# Side-chain swaps in a nanobody against a DUF427 domain-containing protein

The site on this DUF427 domain-containing protein posed a mixed chemical problem. A short strand and its neighbouring loops placed aromatic rings beside arginines and glutamates, so a binder had to cover nonpolar surface while accommodating charged and backbone groups. All structures and binding outcomes described here were computed predictions, not measurements.

Target sequence: MLDPRTFPRPPALQQIKKTILIKFPGPNGQTIASTDRAYWVLETYHPPTYYLPPASIKLNLTSTPRRTFCEWKGVANYFTFNTPSGEAVDSRAWTYNEPTPAFADIKGYVSFYADPRWECYVDGELVEPQPGDFYGGWMTSDIVRKSVKGAPGTRGW

Starting nanobody (VHH): EVQLLESGGGEVQPGGSLRLSCAASGFTFSSYPMSWYRQAPGKQREWVSTILKSGYTYYAESVKGRFTISRDNAKNTLYLQMSSLRAEDTAVYYCARFDGGYFDLDDPRYIVWGQGTLVTVKP

The predicted pose of the binder on its target:
Amino acid sequence: MLDPRTFPRPPALQQIKKTILIKFPGPNGQTIASTDRAYWVLETYHPPTYYLPPASIKLNLTSTPRRTFCEWKGVANYFTFNTPSGEAVDSRAWTYNEPTPAFADIKGYVSFYADPRWECYVDGELVEPQPGDFYGGWMTSDIVRKSVKGAPGTRGW
Amino acid sequence: EVQLLESGGGEVQPGGSLRLSCAASGFTFSSYPMSWYRQAPGKQREWVSTILKSGYTYYAESVKGRFTISRDNAKNTLYLQMSSLRAEDTAVYYCARFDGGYFDLDDPRYIVWGQGTLVTVKP
Repeated sequence: MLDPRTFPRPPALQQIKKTILIKFPGPNGQTIASTDRAYWVLETYHPPTYYLPPASIKLNLTSTPRRTFCEWKGVANYFTFNTPSGEAVDSRAWTYNEPTPAFADIKGYVSFYADPRWECYVDGELVEPQPGDFYGGWMTSDIVRKSVKGAPGTRGW
Repeated sequence: EVQLLESGGGEVQPGGSLRLSCAASGFTFSSYPMSWYRQAPGKQREWVSTILKSGYTYYAESVKGRFTISRDNAKNTLYLQMSSLRAEDTAVYYCARFDGGYFDLDDPRYIVWGQGTLVTVKP
């Protein structure tokens, strides 16, 4: 079991050997990304966030003007892309184009929220989104759920 | 009480330089990311630059290469060295304390603001 209460702050960056698959729904859904060369970021009270090599991304991602700030990783830039039905998806994938030195290995890597419009898999397990849609962490069955931020009253954790 | 007091604004010719300062009090300065924002007449306040606790820096594309953010934690002071100034840099410049964590840089709801200092670059 992975317990997010024990994850470090400042966050840890590690390359992992897990097989990551993101695809549109259904058995014949188009692949968004597939890799076994992802990194994950482990931070206190968050399930892991997964960062995928840009070469593994099978969609055309368009930059948006939206920017967010992480005191550890730097400025995140966000993307838009279209679903197969033509729906525009805004700001559900992000990257750090100029990460801080501790996170240099994920420069240009892409991370995705879990979302009902696509399926995220870790070693074949379907991912659930982090509660509250707060931080983009991916919930898997090996995560201690009570240690994860996003429910009411947990903002200050 | 948290206070942020900007100074160093003034009138300058195109191509000129200015150094802005922000004196901080009422909190542990070294524990917070600090930012500069600016607001031109008739425009929304926009992010200019951020310096992290570690000293690592970020810049808006419009100022990259011309502005340098720095901090002196011993003096509780944030700086913005501006060079190669252009008419479009005319604005009120604001010091901002950035509560740690995760923020939308273009949604400043959880930022503590200074009162601002006016920079005017002549046309």

Numbering is sequential along each chain and follows no antibody scheme. Target residues are labelled as such, and all others belong to the nanobody.

In the starting model, the third binding loop, CDR3, paired its backbone with target R67, F69 and E71, while D104 and D106 formed salt bridges with target R66 and R67, respectively. Side chains from all three loops surrounded target F69.

## 1. Y58R, Y102G and D106S

The design carrying Y58R, Y102G and D106S was far inferior by the score to the parent sequence, meaning the best design so far. In CDR2, Y58 had rested against target G74, V75 and E98. In CDR3, Y102 had hydrogen-bonded to target T68 and Y78, and D106 had paired with target R67. No reliable pose emerged, so the cost of removing the rings and the charge could not be apportioned.

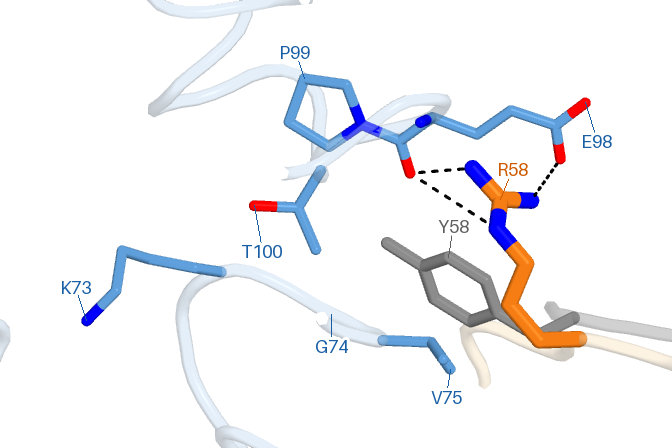
Y58R near target G74, V75 and E98, with the old side chain gray, the new one orange and target residues blue. In every panel, a dashed line is a polar contact in that particular model; the text goes by what most predictions agree on, which may be fewer bonds.

## 2. P33A, F103Y and I111A

Combining P33A, F103Y and I111A gave a design superior by the score, which became the parent sequence. In CDR1, A33 touched target F69 as proline had. In CDR3, Y103 kept the backbone hydrogen bond to target F69 and also packed against it, while position 111 made no lasting contact before or after. Although F98 left target F69 and Y102 left target C70, the phenyl ring may have fitted its new surroundings better.

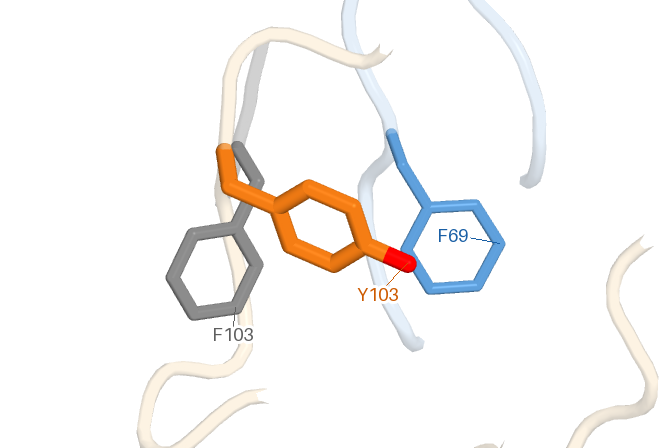
F103Y beside target F69.

## 3. Y58W, D104K and L105I

With Y58W, D104K and L105I, the design was inferior by the score and was dropped. W58 and I105 retained much of the earlier packing and both reached target F69. K104, however, put a positive charge beside target R66, where aspartate had formed a salt bridge. Repulsion was a plausible cause, although the K53 salt bridge to target E71 and the Y102 hydrogen bond to target Y78 also disappeared.

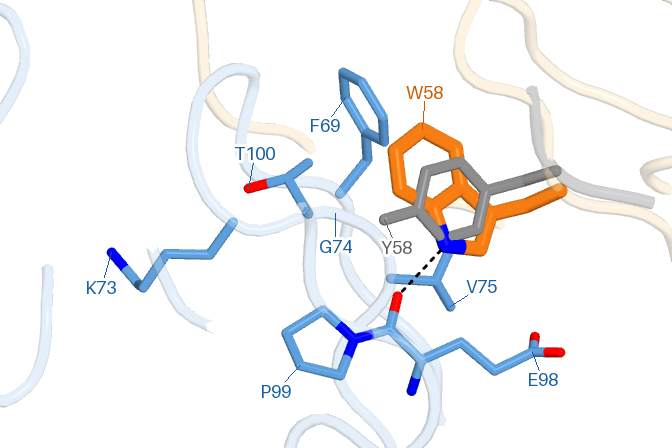
Y58W among target F69, G74, V75, E98 and T100.

## 4. L52F, Y103L and L105Q

The swaps L52F, Y103L and L105Q left the design far inferior to the parent sequence. L52 in CDR2 and Y103 had lain against target F69, and L105 against target R67 and V75. The variant could not be placed with confidence, so disruption of this nonpolar packing remained a conjecture.

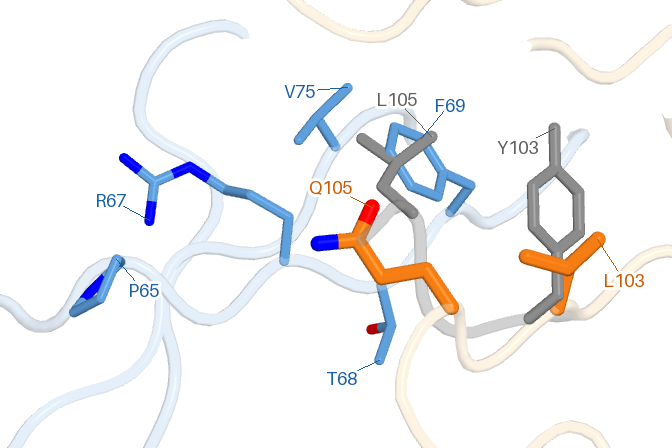
L105Q and Y103L with target R67, T68, F69 and V75.

## 5. L52S, K53I and G101L

Together, L52S, K53I and G101L proved superior by the score and were carried forward. In CDR3, L101 preserved glycine's backbone bond to target E71 and added packing against target E71 and W72. In CDR2, the smaller S52 still touched target F69. I53 gave up lysine's salt bridge, but its backbone and neighbouring S54 now hydrogen-bonded to target E71. Y58 gained contact with target F69 while losing its bonds to the backbone of target E98 and T100. Closer enclosure of the target's E71 may have outweighed these losses.

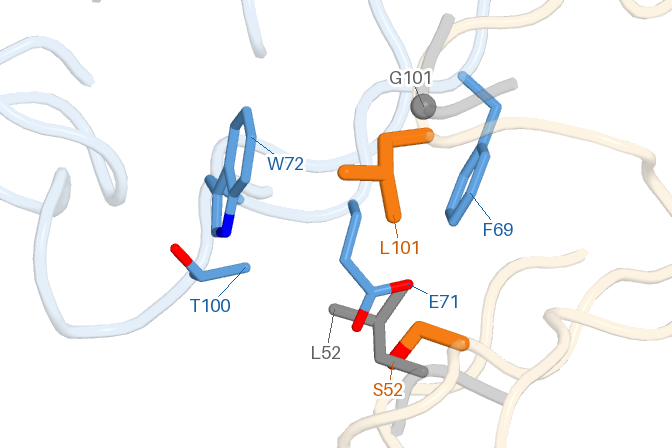
G101L and L52S with target F69, E71 and W72.

## 6. Y58D and L105F

Introducing Y58D and L105F produced a design far inferior by the score. Y58 had covered target F69, G74 and V75, whereas D58 formed a salt bridge with target R67. L105 had spanned target R67, T68, F69 and V75, but F105 touched only target F69 and lost the backbone bond to target R67. The new charge pair apparently could not replace the packing and backbone pairing.

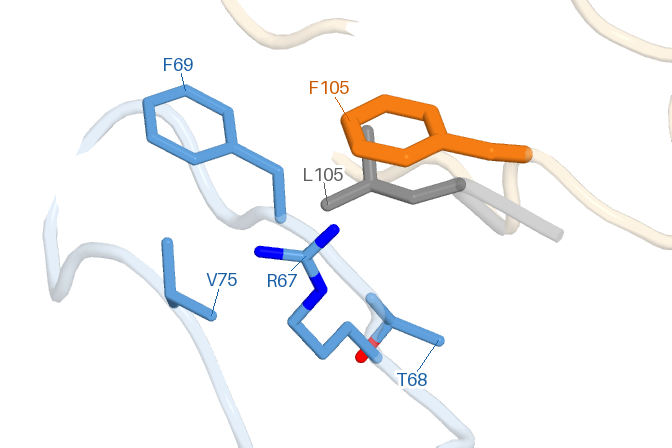
L105F beside target R67, T68, F69 and V75.

## 7. F98A, L101Y and L105H

The design with F98A, L101Y and L105H, all in CDR3, was markedly inferior to the parent sequence. Y101 kept leucine's contacts and also reached target R9. However, A98 lacked the contact with target F69 that F98 made in the parent sequence, and H105 retained only packing against target R67. D106 also lost its bonds to that arginine, suggesting that this end of the loop had loosened.

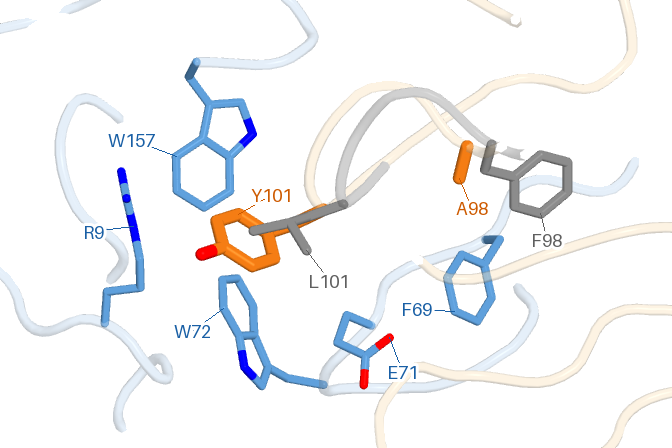
L101Y and F98A with target R9, F69, E71 and W72.

## 8. Y56M, D104Y and L105D

By the score, the combination of Y56M, D104Y and L105D was far inferior. In CDR2, M56 kept tyrosine's contact with target T100 but not P101. The nanobody shifted, bringing Y104 to target H46 and D105 to target F134. The salt bridge to target R66 and the backbone pairing with target R67 and E71 were lost, suggesting that the replaced side chains had helped hold CDR3 in register.

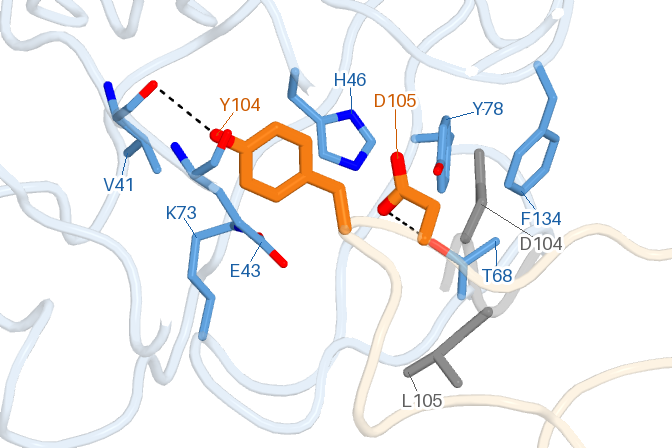
D104Y and L105D near target H46, T68 and F134, with the old binder laid onto the new pose.

## 9. A33K, D106N and Y110F

A33K, D106N and Y110F yielded a design far inferior by the score. K33 stayed on target F69 and extended to target E71, which lost its hydrogen bond from the S54 side chain. N106 bonded to the backbone of target P65 and R67 but, being neutral, could not keep the salt bridge. In CDR3, F110 lacked tyrosine's contact with target R155. Lost charge pairing and crowding at position 33 were both plausible causes.

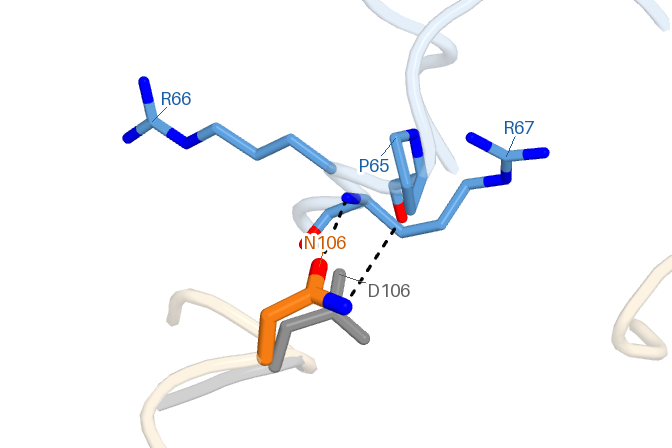
D106N beside target P65, R66 and R67.

## 10. S54A and Y110K

The design bearing S54A and Y110K was superior by the score and became the parent sequence. A54 kept the backbone hydrogen bond to target E71 but lacked the one from serine's hydroxyl. K110 made no persistent contact, whereas tyrosine had touched target R155. The contacts did not explain the gain.

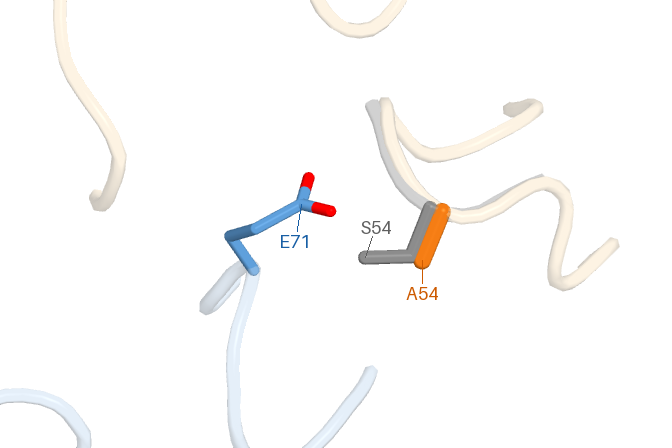
S54A beside target E71.

## 11. T50V and D106E

With T50V and D106E, the design was comparable by the score, and the parent sequence was retained. In CDR2, V50 touched target F69 as the similarly shaped threonine had. E106 preserved the salt bridge to target R67, lost the bond to its backbone and packed against target R66. F98 gained contact with target F69 as Y103 lost its packing there. Conserving shape and charge appeared sufficient.

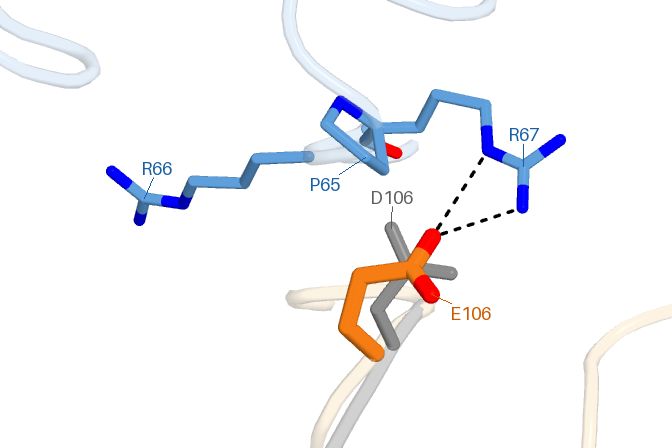
D106E with target P65, R66 and R67.

## 12. Y58L, L105D and D106Q

The swaps Y58L, L105D and D106Q made the design far inferior by the score. L58 still touched target G74 and V75, but both it and A33 lost target F69. D105 kept its backbone bond yet lost target T68 and V75, and set a carboxylate against the target's phenyl ring. Q106 only grazed target P65 and R66, forming no salt bridge. Both nonpolar coverage and charge pairing probably suffered.

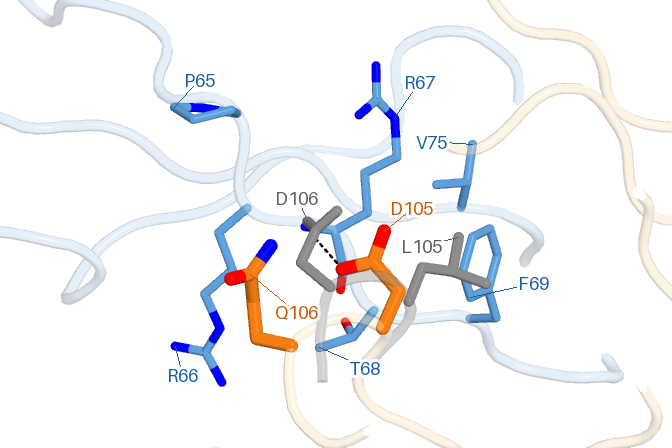
L105D and D106Q with target R66, R67, F69 and V75.

## 13. A33M, A54H and D106Q

A design combining A33M, A54H and D106Q was greatly inferior to the parent sequence. M33 remained on target F69, and H54 added a hydrogen bond to target E71 and packing against target E71 and W72. Q106 exchanged the bonds to target R67 for contacts with target P65 and R66. The missing salt bridge, the extra bulk or both may have outweighed the added contacts.

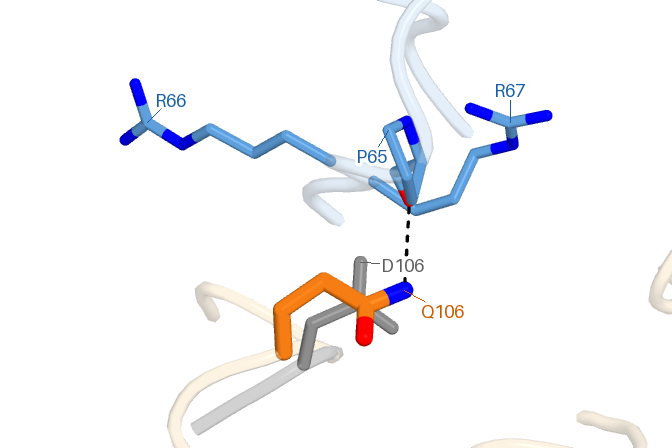
D106Q beside target P65, R66 and R67.

## 14. Y103P, D104N and L105D

The consecutive swaps Y103P, D104N and L105D were far inferior by the score. The original residues had paired with the backbone of target F69 and R67 and with the charge of target R66. No dependable pose was obtained, but proline lacks an amide hydrogen for backbone pairing, asparagine lacks charge, and aspartate suits nonpolar surfaces poorly. Any of these could have contributed.

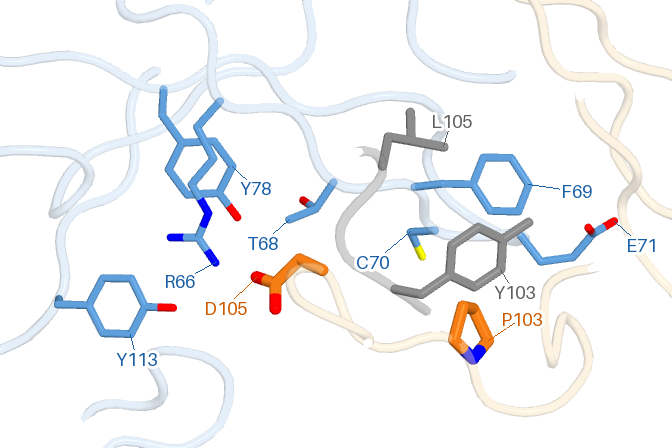
L105D and Y103P near target R66, T68 and F69, with the variant laid onto the earlier design's pose.

## 15. T57A, Y58F and L101D

T57A, Y58F and L101D left the design about level with the parent sequence and were not adopted. Position 57 in CDR2 made no stable contact in either form. F58 reproduced tyrosine's packing against target F69, G74 and V75, suggesting that the hydroxyl was dispensable. D101 kept the backbone bond and traded packing against target E71 and W72 for a possibly compensating salt bridge with target R9.

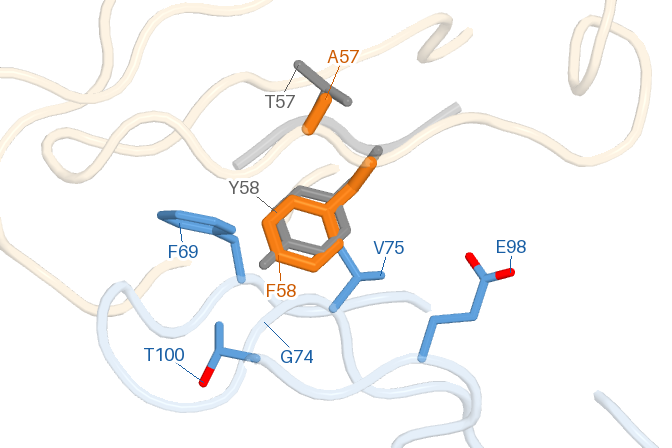
Y58F and T57A with target F69, G74 and V75.

## 16. A33F and A54Y

The pair A33F and A54Y was far inferior by the score. F33 touched target F69, as alanine already had, while Y54 packed against target E71 but lost the backbone hydrogen bond to it. One or both rings may have hindered the close approach of the loops.

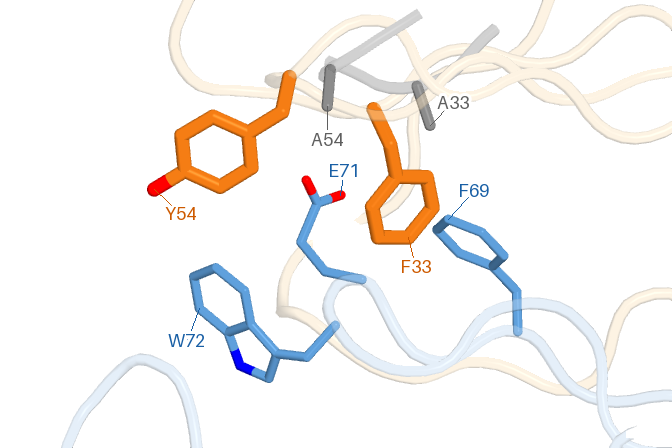
A33F and A54Y with target F69, E71 and W72.

## The resulting design and what the predictions favored

Design 10 was the best overall, far superior to the start by the score and with a confidently predicted interface. It carried P33A, L52S, K53I, S54A, G101L, F103Y, Y110K and I111A.

Final sequence: EVQLLESGGGEVQPGGSLRLSCAASGFTFSSYAMSWYRQAPGKQREWVSTISIAGYTYYAESVKGRFTISRDNAKNTLYLQMSSLRAEDTAVYYCARFDGLYYDLDDPRKAVWGQGTLVTVKP

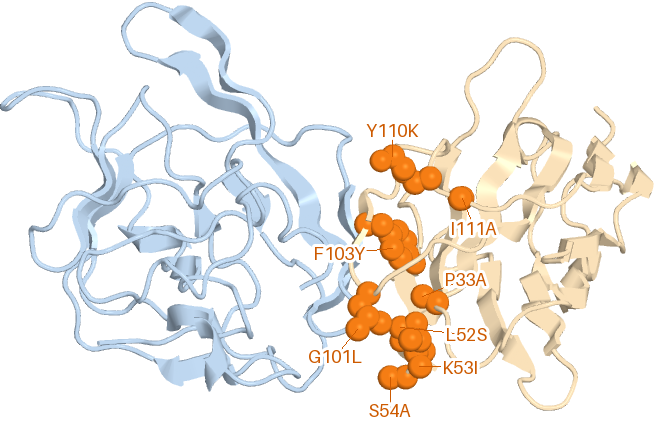
The final complex, with the target pale blue, the binder pale orange and side chains that differ from the start as orange spheres.

Because swaps were always combined, preferences at single positions remained inferences. The predictions favored backbone pairing of positions 101, 103 and 105 with target E71, F69 and R67, together with a snug enclosure of target F69. That enclosure was best served by alanine at 33, tyrosine or phenylalanine at 58, an aromatic ring at 103 and leucine at 105, which was never replaced without an inferior result. Target R66 and R67 called for acidic partners: aspartate at 104, and aspartate or glutamate at 106. Target E71 was satisfied by the backbone of I53 and a small residue at 54, while position 101 accommodated either leucine or aspartate.

The predictions disfavored designs with bulk at 33 or 54, no ring at 58, a polar or aromatic residue at 105, or loss of the negative charge at 104 or 106, even when the replacement made new contacts of its own.